Interviewer: The binder covers a surface of strands, loops and one helix on a thiamine-binding protein domain-containing protein from an Acidimicrobiaceae bacterium.

The target is: MLSRMRIEFTIEPWVEGGHPPYVVAAVSTAEASGLDIDLGPFGTGVEGPADELYRLVPSVLEAAMTAGAERVSLQISWVPDR

The starting nanobody is: QVQLVESGGGLVQAGGSLRLSCTASGYIFSNKAMAWYRQAPGKERELVAAISSSGRIYYADSVKGRFTISRDNTKNTVSLQMDSLKPEDTAVYYCNALFYDRETGIIYDFWGQGTQVTVSS

Backbone model:
């Protein structure tokens, strides 16, 4: 059964040289899931079982928006065969 | 503990090429994003290129078509191939990674010491 996904979220507004509270809130929520995160300057990726990611997405969105994000963009994909 | 070490800088004539490398230790970055920044004298540090663990790539407009970022996870290395170099590319180039510390709740930036690139006209 193919069950692995990757999500990638980008949180605006972007602040050069800093990590605004809404970015930290989203990242801390993703970290609490125990899944591996891919933290980068323009976005954060999370890869794992699809059912865990489906549960994680609403929590990340709420954490970011509640902490003051103006926009969250989300991309979801299946992890292809290697 | 993360350590980033850049190499490959030097002096080159305009139109020439250099390949920068960044090797990470104490950190397995096969599932992590990596980035290159540069800072010219008297200017702010600017993002040059980044590569995510999924292979998504970003380039600053000033380097698109001339620079290529790549990663080799078997060697824990990220590279920046710089072609068609211009005097305006003269800067110290820094490798960067981000780390979220669960105990403090802070996102930390890790930087290498930098490697000087000088492009003469």
């Amino acid at each position: 059964m193919l069950s692995r996904m990757r999500i990638e979220f980008t949180i605006e507004p972007w602040v050069e040289g800093g990590h605004p509270p809404y970015v930290v809130a989203a990242v801390s929520t993703a970290e609490a899931s125990g899944l591996d995160i891919d933290l980068g300057p323009f976005g954060t990726g999370v890869e794992g079982p699809a059912d865990e990611l489906y549960r994680l997405v609403p929590s990340v969105l709420e954490a970011a928006m509640t902490a003051g994000a103006e926009r969250v963009s989300l991309q979801i994909s299946w992890v292809p065969d290697r | 503990q993360v350590q980033l070490v850049e190499s490959g800088g030097g002096l080159v004539q305009a139109g020439g090429s250099l390949r920068l490398s960044c090797t990470a230790s104490g950190y397995i970055f096969s599932n992590k994003a990596m980035a290159w920044y540069r800072q010219a004298p008297g200017k702010e540090r600017e993002l040059v290129a980044a590569i995510s663990s999924s292979g998504r790539i970003y380039y600053a407009d000033s380097v698109k078509g001339r620079f290529t970022i790549s990663r080799d996870n078997t060697k824990n290395t990220v590279s920046l191939q710089m072609d068609s170099l211009k005097p305006e590319d003269t800067a110290v180039y820094y490798c960067n990674a981000l780390f979220y510390d669960r105990e403090t709740g802070i996102i930390y930036d890790f930087w290498g010491q930098g490697t000087q690139v000088t492009v003469s006209s």

Numbering simply runs along each chain. How do they meet?

Designer: The binder's CDR2 faces the target's charged strand residues R6, E8 and D38, and its loop residues P41 and F42. CDR3 covers target H19, L39 and the helix around V27. All structures and outcomes here are computed predictions, not measurements. Each design is compared with the baseline, the best so far.

Interviewer: What happens with the binder swaps A33V and Y100V?

Designer: The design ranks far lower. In the baseline, A33 makes a backbone hydrogen bond to target D38, and Y100 lies across target V27, S28 and E31. The model cannot place the variant reliably. Valine may be too short to cover that helix, though either swap could be responsible.

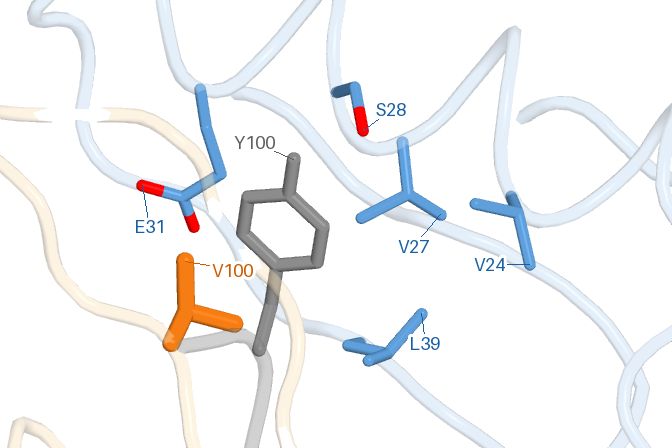
Y100V near target V27, S28 and E31, with the old side chain gray, the new one orange and target residues blue. Here and below, any dashes link polar atoms that lie close in one sampled model; the text goes by what most predictions agree on, which may be fewer bonds.

Interviewer: And A35L, I107N and D109A?

Designer: They score below the baseline, with no dependable pose. A35 only grazes target P41, but I107 rests against target H19, V24 and V27, and D109 hydrogen-bonds to that histidine. Asparagine brings a polar group to a greasy patch, while alanine cannot make the side-chain bond.

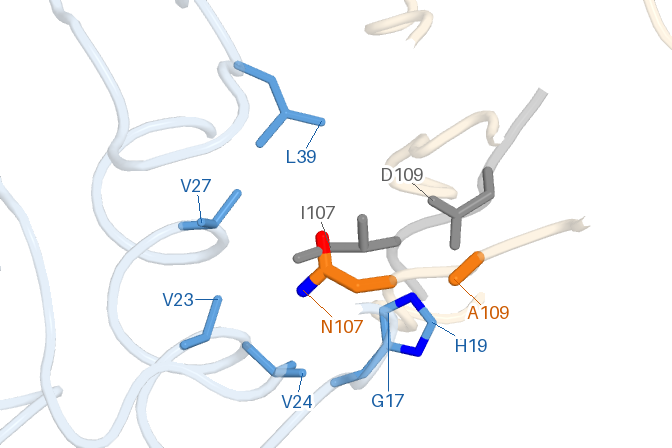
I107N and D109A beside target H19, V24 and V27.

Interviewer: What about S52D with S53T?

Designer: It ranks about level, so the baseline stays. S52 has little contact, whereas D52 forms a salt bridge with target R6 but sits near the like charges of target E8 and D38. Attraction and repulsion may cancel. T53 keeps serine's hydrogen bonds to target D38 and adds some packing.

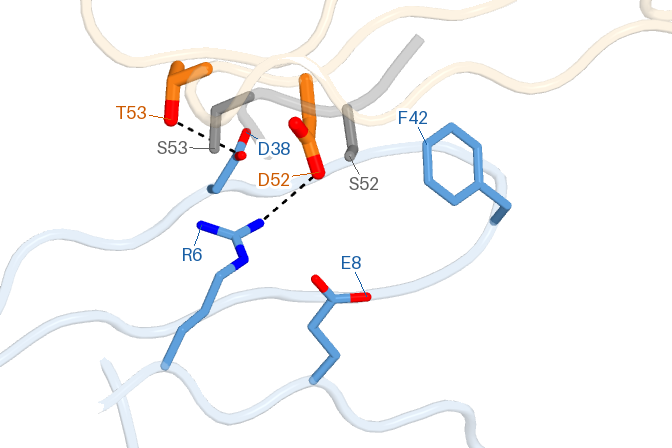
S52D and S53T among target R6, E8 and D38.

Interviewer: How do A50Y and Y100G fare?

Designer: They come out far behind in the prediction, and the pose is uncertain. A50, in CDR2, sits against target P41, where a tyrosine may not fit. Glycine at 100 also removes the ring covering the target helix.

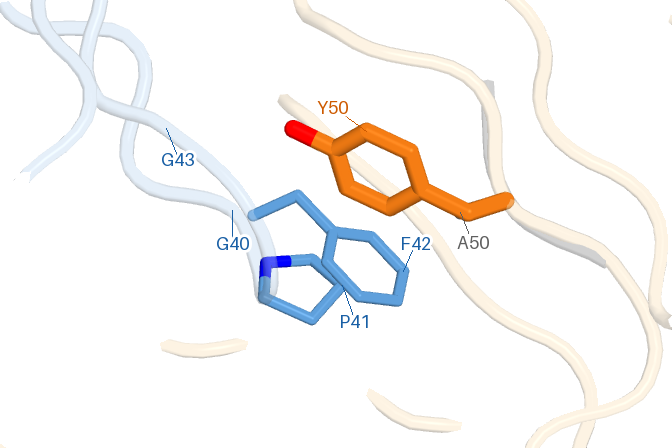
A50Y laid onto the baseline pose, near target G40, P41 and F42.

Interviewer: Suppose S53N accompanies I107N?

Designer: That design is much less likely to bind, by the model, which finds no convincing placement. The longer asparagine may disturb the hydrogen bonds from S53 to target D38, and position 107 again loses its hydrophobic match for the target's valines.

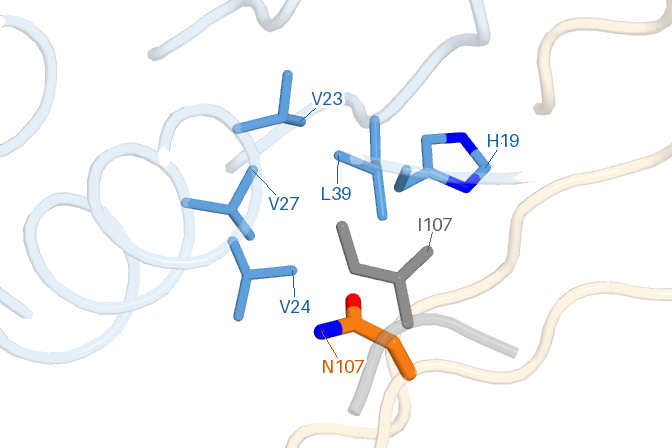
I107N facing target H19, V24 and V27.

Interviewer: What comes of F99M and I107R?

Designer: The pair ranks lower and gives no trustworthy pose. F99 merely brushes target L39, so I suspect the arginine more: it puts a charge where isoleucine meets target V24 and V27.

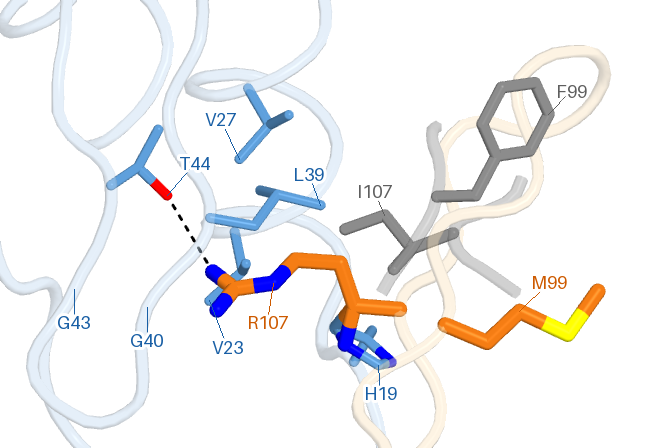
I107R and F99M around target H19, V27 and L39.

Interviewer: And Y100W with R102P?

Designer: This scores below the baseline, without a settled pose. Tryptophan is aromatic, but is bulkier than Y100 and lacks its hydroxyl, so it may fit the target helix differently. R102 only skims target E31, though proline could reshape CDR3.

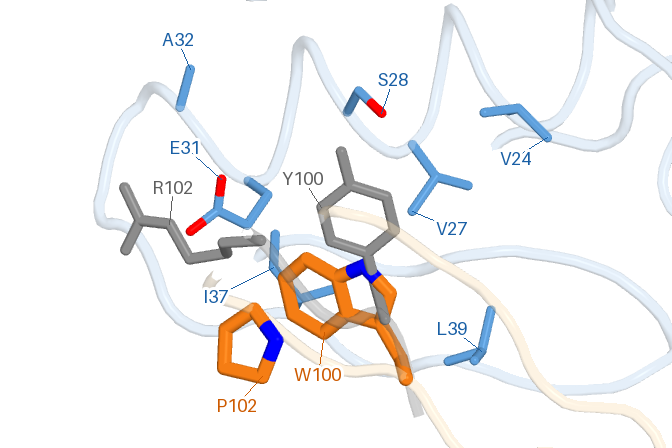
Y100W and R102P by target V27, S28 and E31.

Interviewer: Where do S54G and Y100G land?

Designer: Behind the baseline in the prediction, with the placement unresolved. S54 touches and hydrogen-bonds to target R6, while Y100 covers the helix. Glycines remove both side chains and may also loosen the loops.

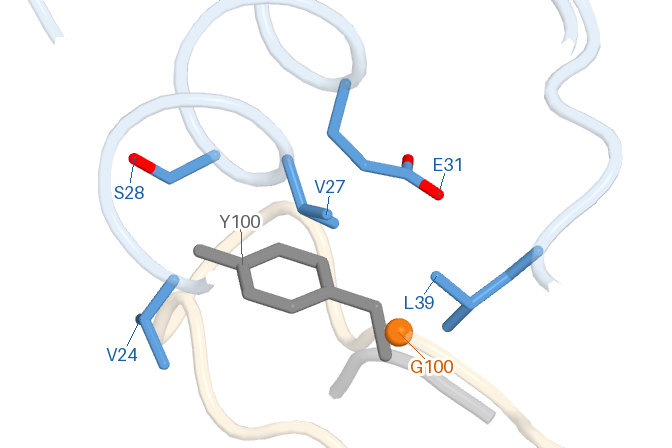
Y100G laid onto the baseline pose, opposite target V27, S28 and E31.

Interviewer: What do S54W and I106T do?

Designer: The design ranks higher and becomes the baseline. Position 54 gives up its hydrogen bond to target R6, but the indole lies against that arginine and reaches target G45, V46 and E47. A broad ring plausibly suits this strand surface. Y100 also gains a hydrogen bond to target S28. Position 106 has no lasting contact either way, so W54 is the likelier cause, though it is not isolated.

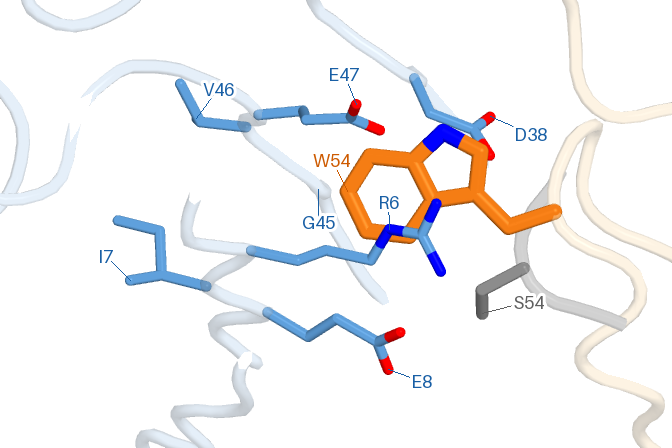
S54W beside target R6, G45, V46 and E47.

Interviewer: How about S53G, L98I and Y100R?

Designer: Together they score far below the baseline, with no reliable pose. Glycine removes the hydroxyl facing target D38, and isoleucine changes the shape that L98 presents to target H19, L39 and G40. Arginine might seem suited to target E31, but it sacrifices the tyrosine's ring and its bond to target S28.

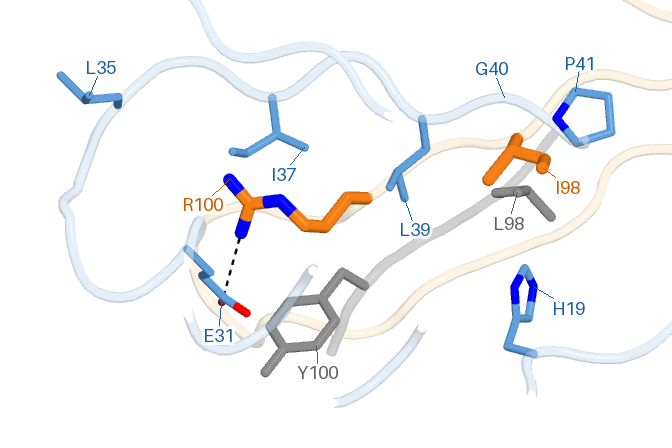
Y100R and L98I near target H19, E31 and L39.

Interviewer: And S52T with Y108T?

Designer: This one is more likely to bind, by the model, and both swaps are kept. S52 only grazes target D38, while T52 meets target F42, perhaps helped by its extra methyl group. Neither residue at 108 holds a target contact, and W54 loses touch with target V46.

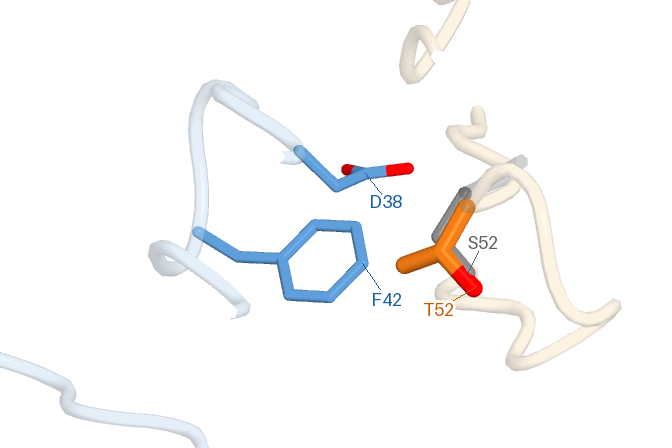
S52T with target D38 and F42.

Interviewer: What follows from W54Y and I107S?

Designer: They rank much lower, and the model cannot settle on a pose. In this baseline, W54 covers target R6, E8, D38 and G45, and I107 meets target H19, V24, V27 and L39. Tyrosine offers a smaller ring and serine very little hydrophobic surface, so either site may suffer.

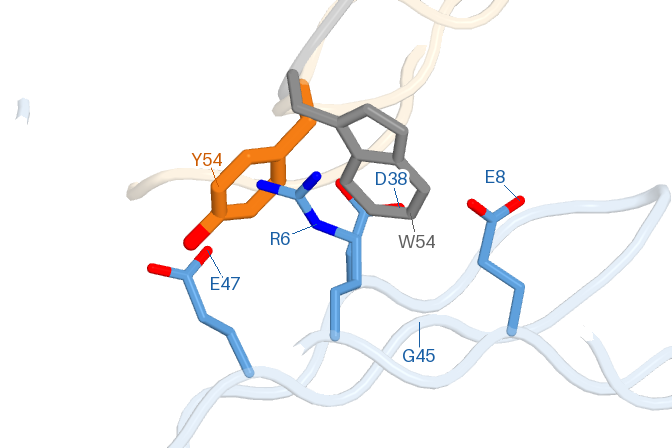
W54Y laid onto the baseline pose, near target R6, E8, D38 and G45.

Interviewer: What about I51W, R56K and Y100R?

Designer: The prediction puts them far behind, with no credible placement. I51 hardly reaches target F42, and tryptophan could crowd CDR2. R56 forms a salt bridge with target E8 and hydrogen-bonds to target Q75; lysine keeps the charge but changes the bonding geometry. The tyrosine on the helix goes too.

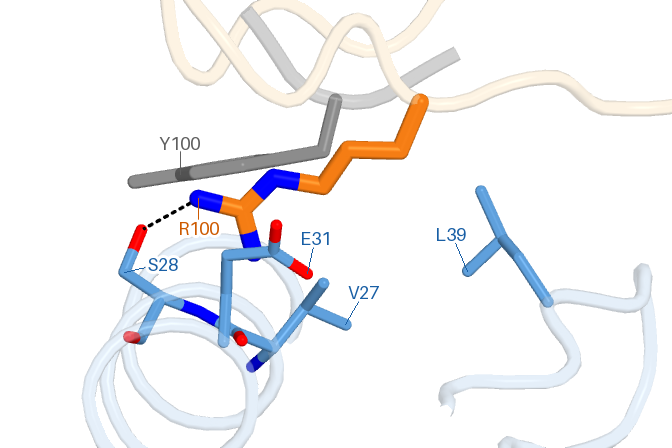
Y100R opposite target V27, S28 and E31.

Interviewer: And I51L, F99T and Y100I?

Designer: The design scores well below the baseline, its pose in doubt. I51 and F99 are marginal contacts, at target F42 and L39 respectively. Isoleucine at 100 stays hydrophobic but has no ring, nor a hydroxyl for target S28, which may be the larger loss.

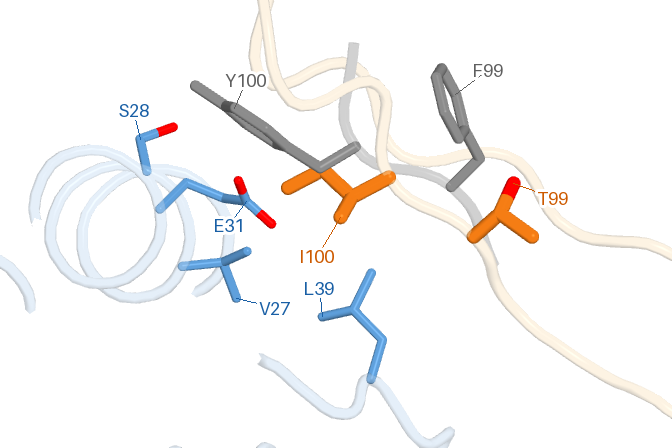
Y100I and F99T near target V27, S28, E31 and L39.

Interviewer: How do N31K, A33L and I107L compare?

Designer: They come out ahead in the prediction and form the new baseline. K31 loses asparagine's faint contact with target I37 and D38. Position 33, in CDR1, trades its backbone bond to target D38 for leucine packing along target L39, G40 and P41, a largely nonpolar stretch. L107 keeps target H19, V27 and L39 but lets go of V24.

Neighbors shift too. T52 now hydrogen-bonds to target D38, and framework L47 trades a backbone bond to target E16 for contact with target F42. A50 loses that phenylalanine, and W54 loses target E8. No single swap can take the credit.

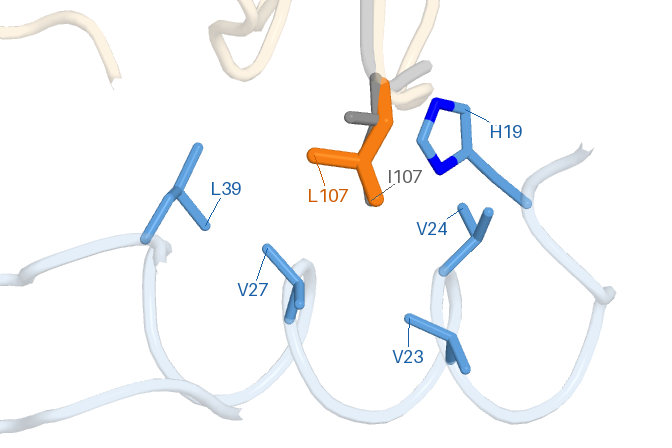
I107L among target H19, V24, V27 and L39.

Interviewer: What happens with R56L and D109Q?

Designer: That pair is far less likely to bind, by the model, and has no dependable pose. R56 now bridges to target E8 and D38, which leucine cannot do. Glutamine is longer than D109 and uncharged, so it may miss the hydrogen bond to target H19.

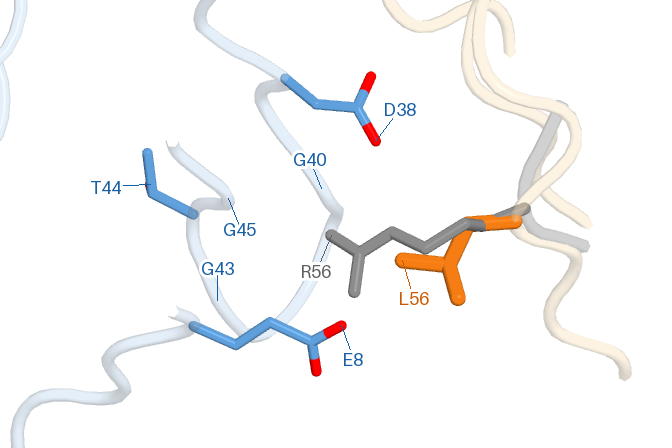
R56L laid onto the baseline pose, by target E8 and D38.

Interviewer: And K32Y, F99R and T104E?

Designer: The design ranks higher, so all three carry forward. Positions 32 and 104 make no sustained target contact before or after, and R99 brushes target L39 just as F99 does. The contacts do not explain this gain.

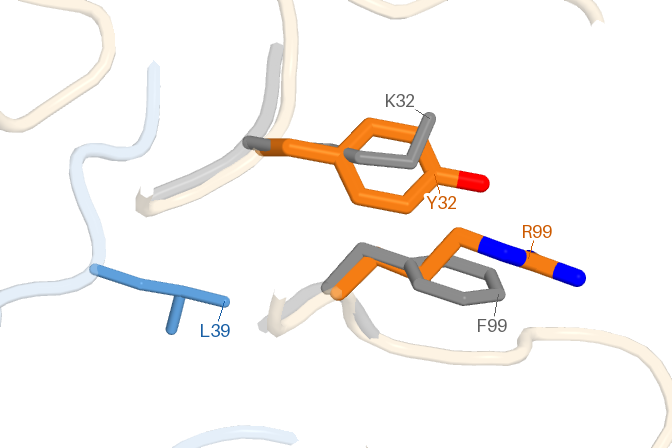
F99R and K32Y with target L39.

Interviewer: What about M34L, G55R and R102P?

Designer: They score about the same, leaving the baseline in place. Positions 34 and 55 stay off the target with either residue. R102 has a salt bridge with target E31 in this baseline, and proline removes it with no evident net cost.

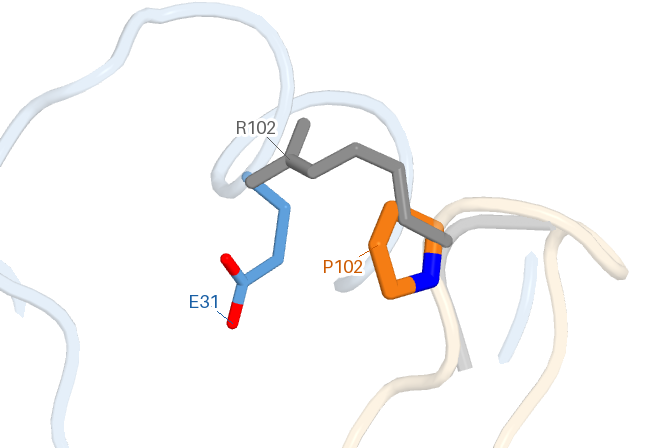
R102P near target E31.

Interviewer: And G55R with R102P, leaving M34 alone?

Designer: Again it comes out level in the prediction and is not kept. R55 finds no steady partner, and the bridge to target E31 disappears. That bridge seems dispensable, unless R55 compensates indirectly, and M34L appears to make little difference.

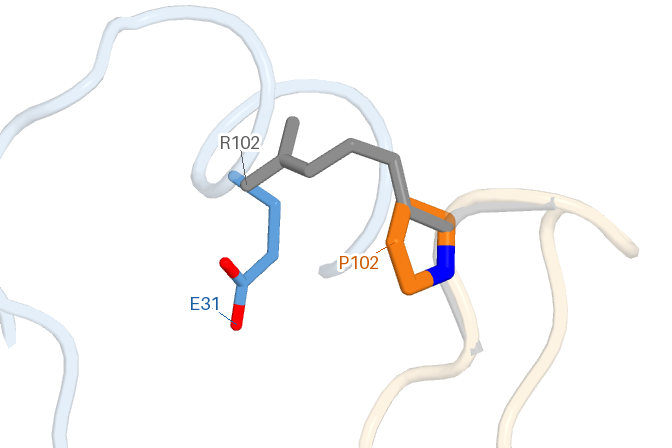
R102P shown with target E31.

Interviewer: Which design is best overall?

Designer: The one combining N31K, K32Y, A33L, S52T, S54W, F99R, T104E, I106T, I107L and Y108T. It ranks far higher than the start, with a confidently predicted interface.

Its sequence is: QVQLVESGGGLVQAGGSLRLSCTASGYIFSKYLMAWYRQAPGKERELVAAITSWGRIYYADSVKGRFTISRDNTKNTVSLQMDSLKPEDTAVYYCNALRYDREEGTLTDFWGQGTQVTVSS

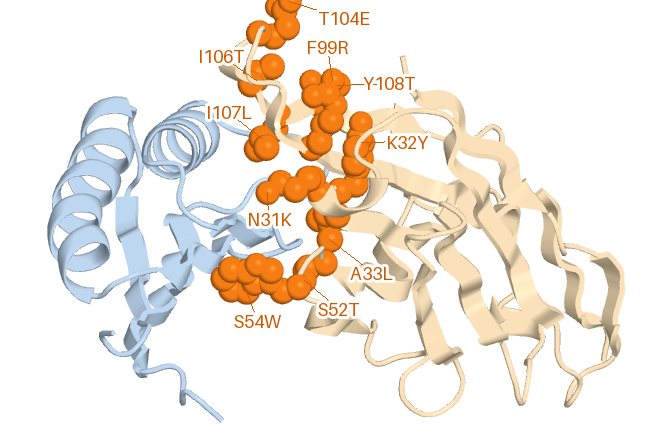
The final complex, with the target pale blue, the binder pale orange and side chains that differ from the start as orange spheres.

Interviewer: So what does this target want from a binder?

Designer: On the target's strands, the predictions favor small hydroxyl side chains at binder 52 and 53 bonding to target D38, a broad tryptophan at 54 over target R6 and G45 to E47, and arginine at 56 pairing with target E8 and D38. Around target P41 and F42, they favor nonpolar contact from binder L33, L47, a small A50 and Y58.

In CDR3, they favor tyrosine at 100 against the helix, a branched hydrophobic residue at 107 meeting target V27 and L39, and L98 and D109 at target H19.

They argue against replacing Y100, putting polar or charged residues at 107, or giving up the charges at 56 and 109. An acid at 52, close to the target's own acids, shows no net benefit. Since every swap comes with others, these preferences remain inferences from combined changes.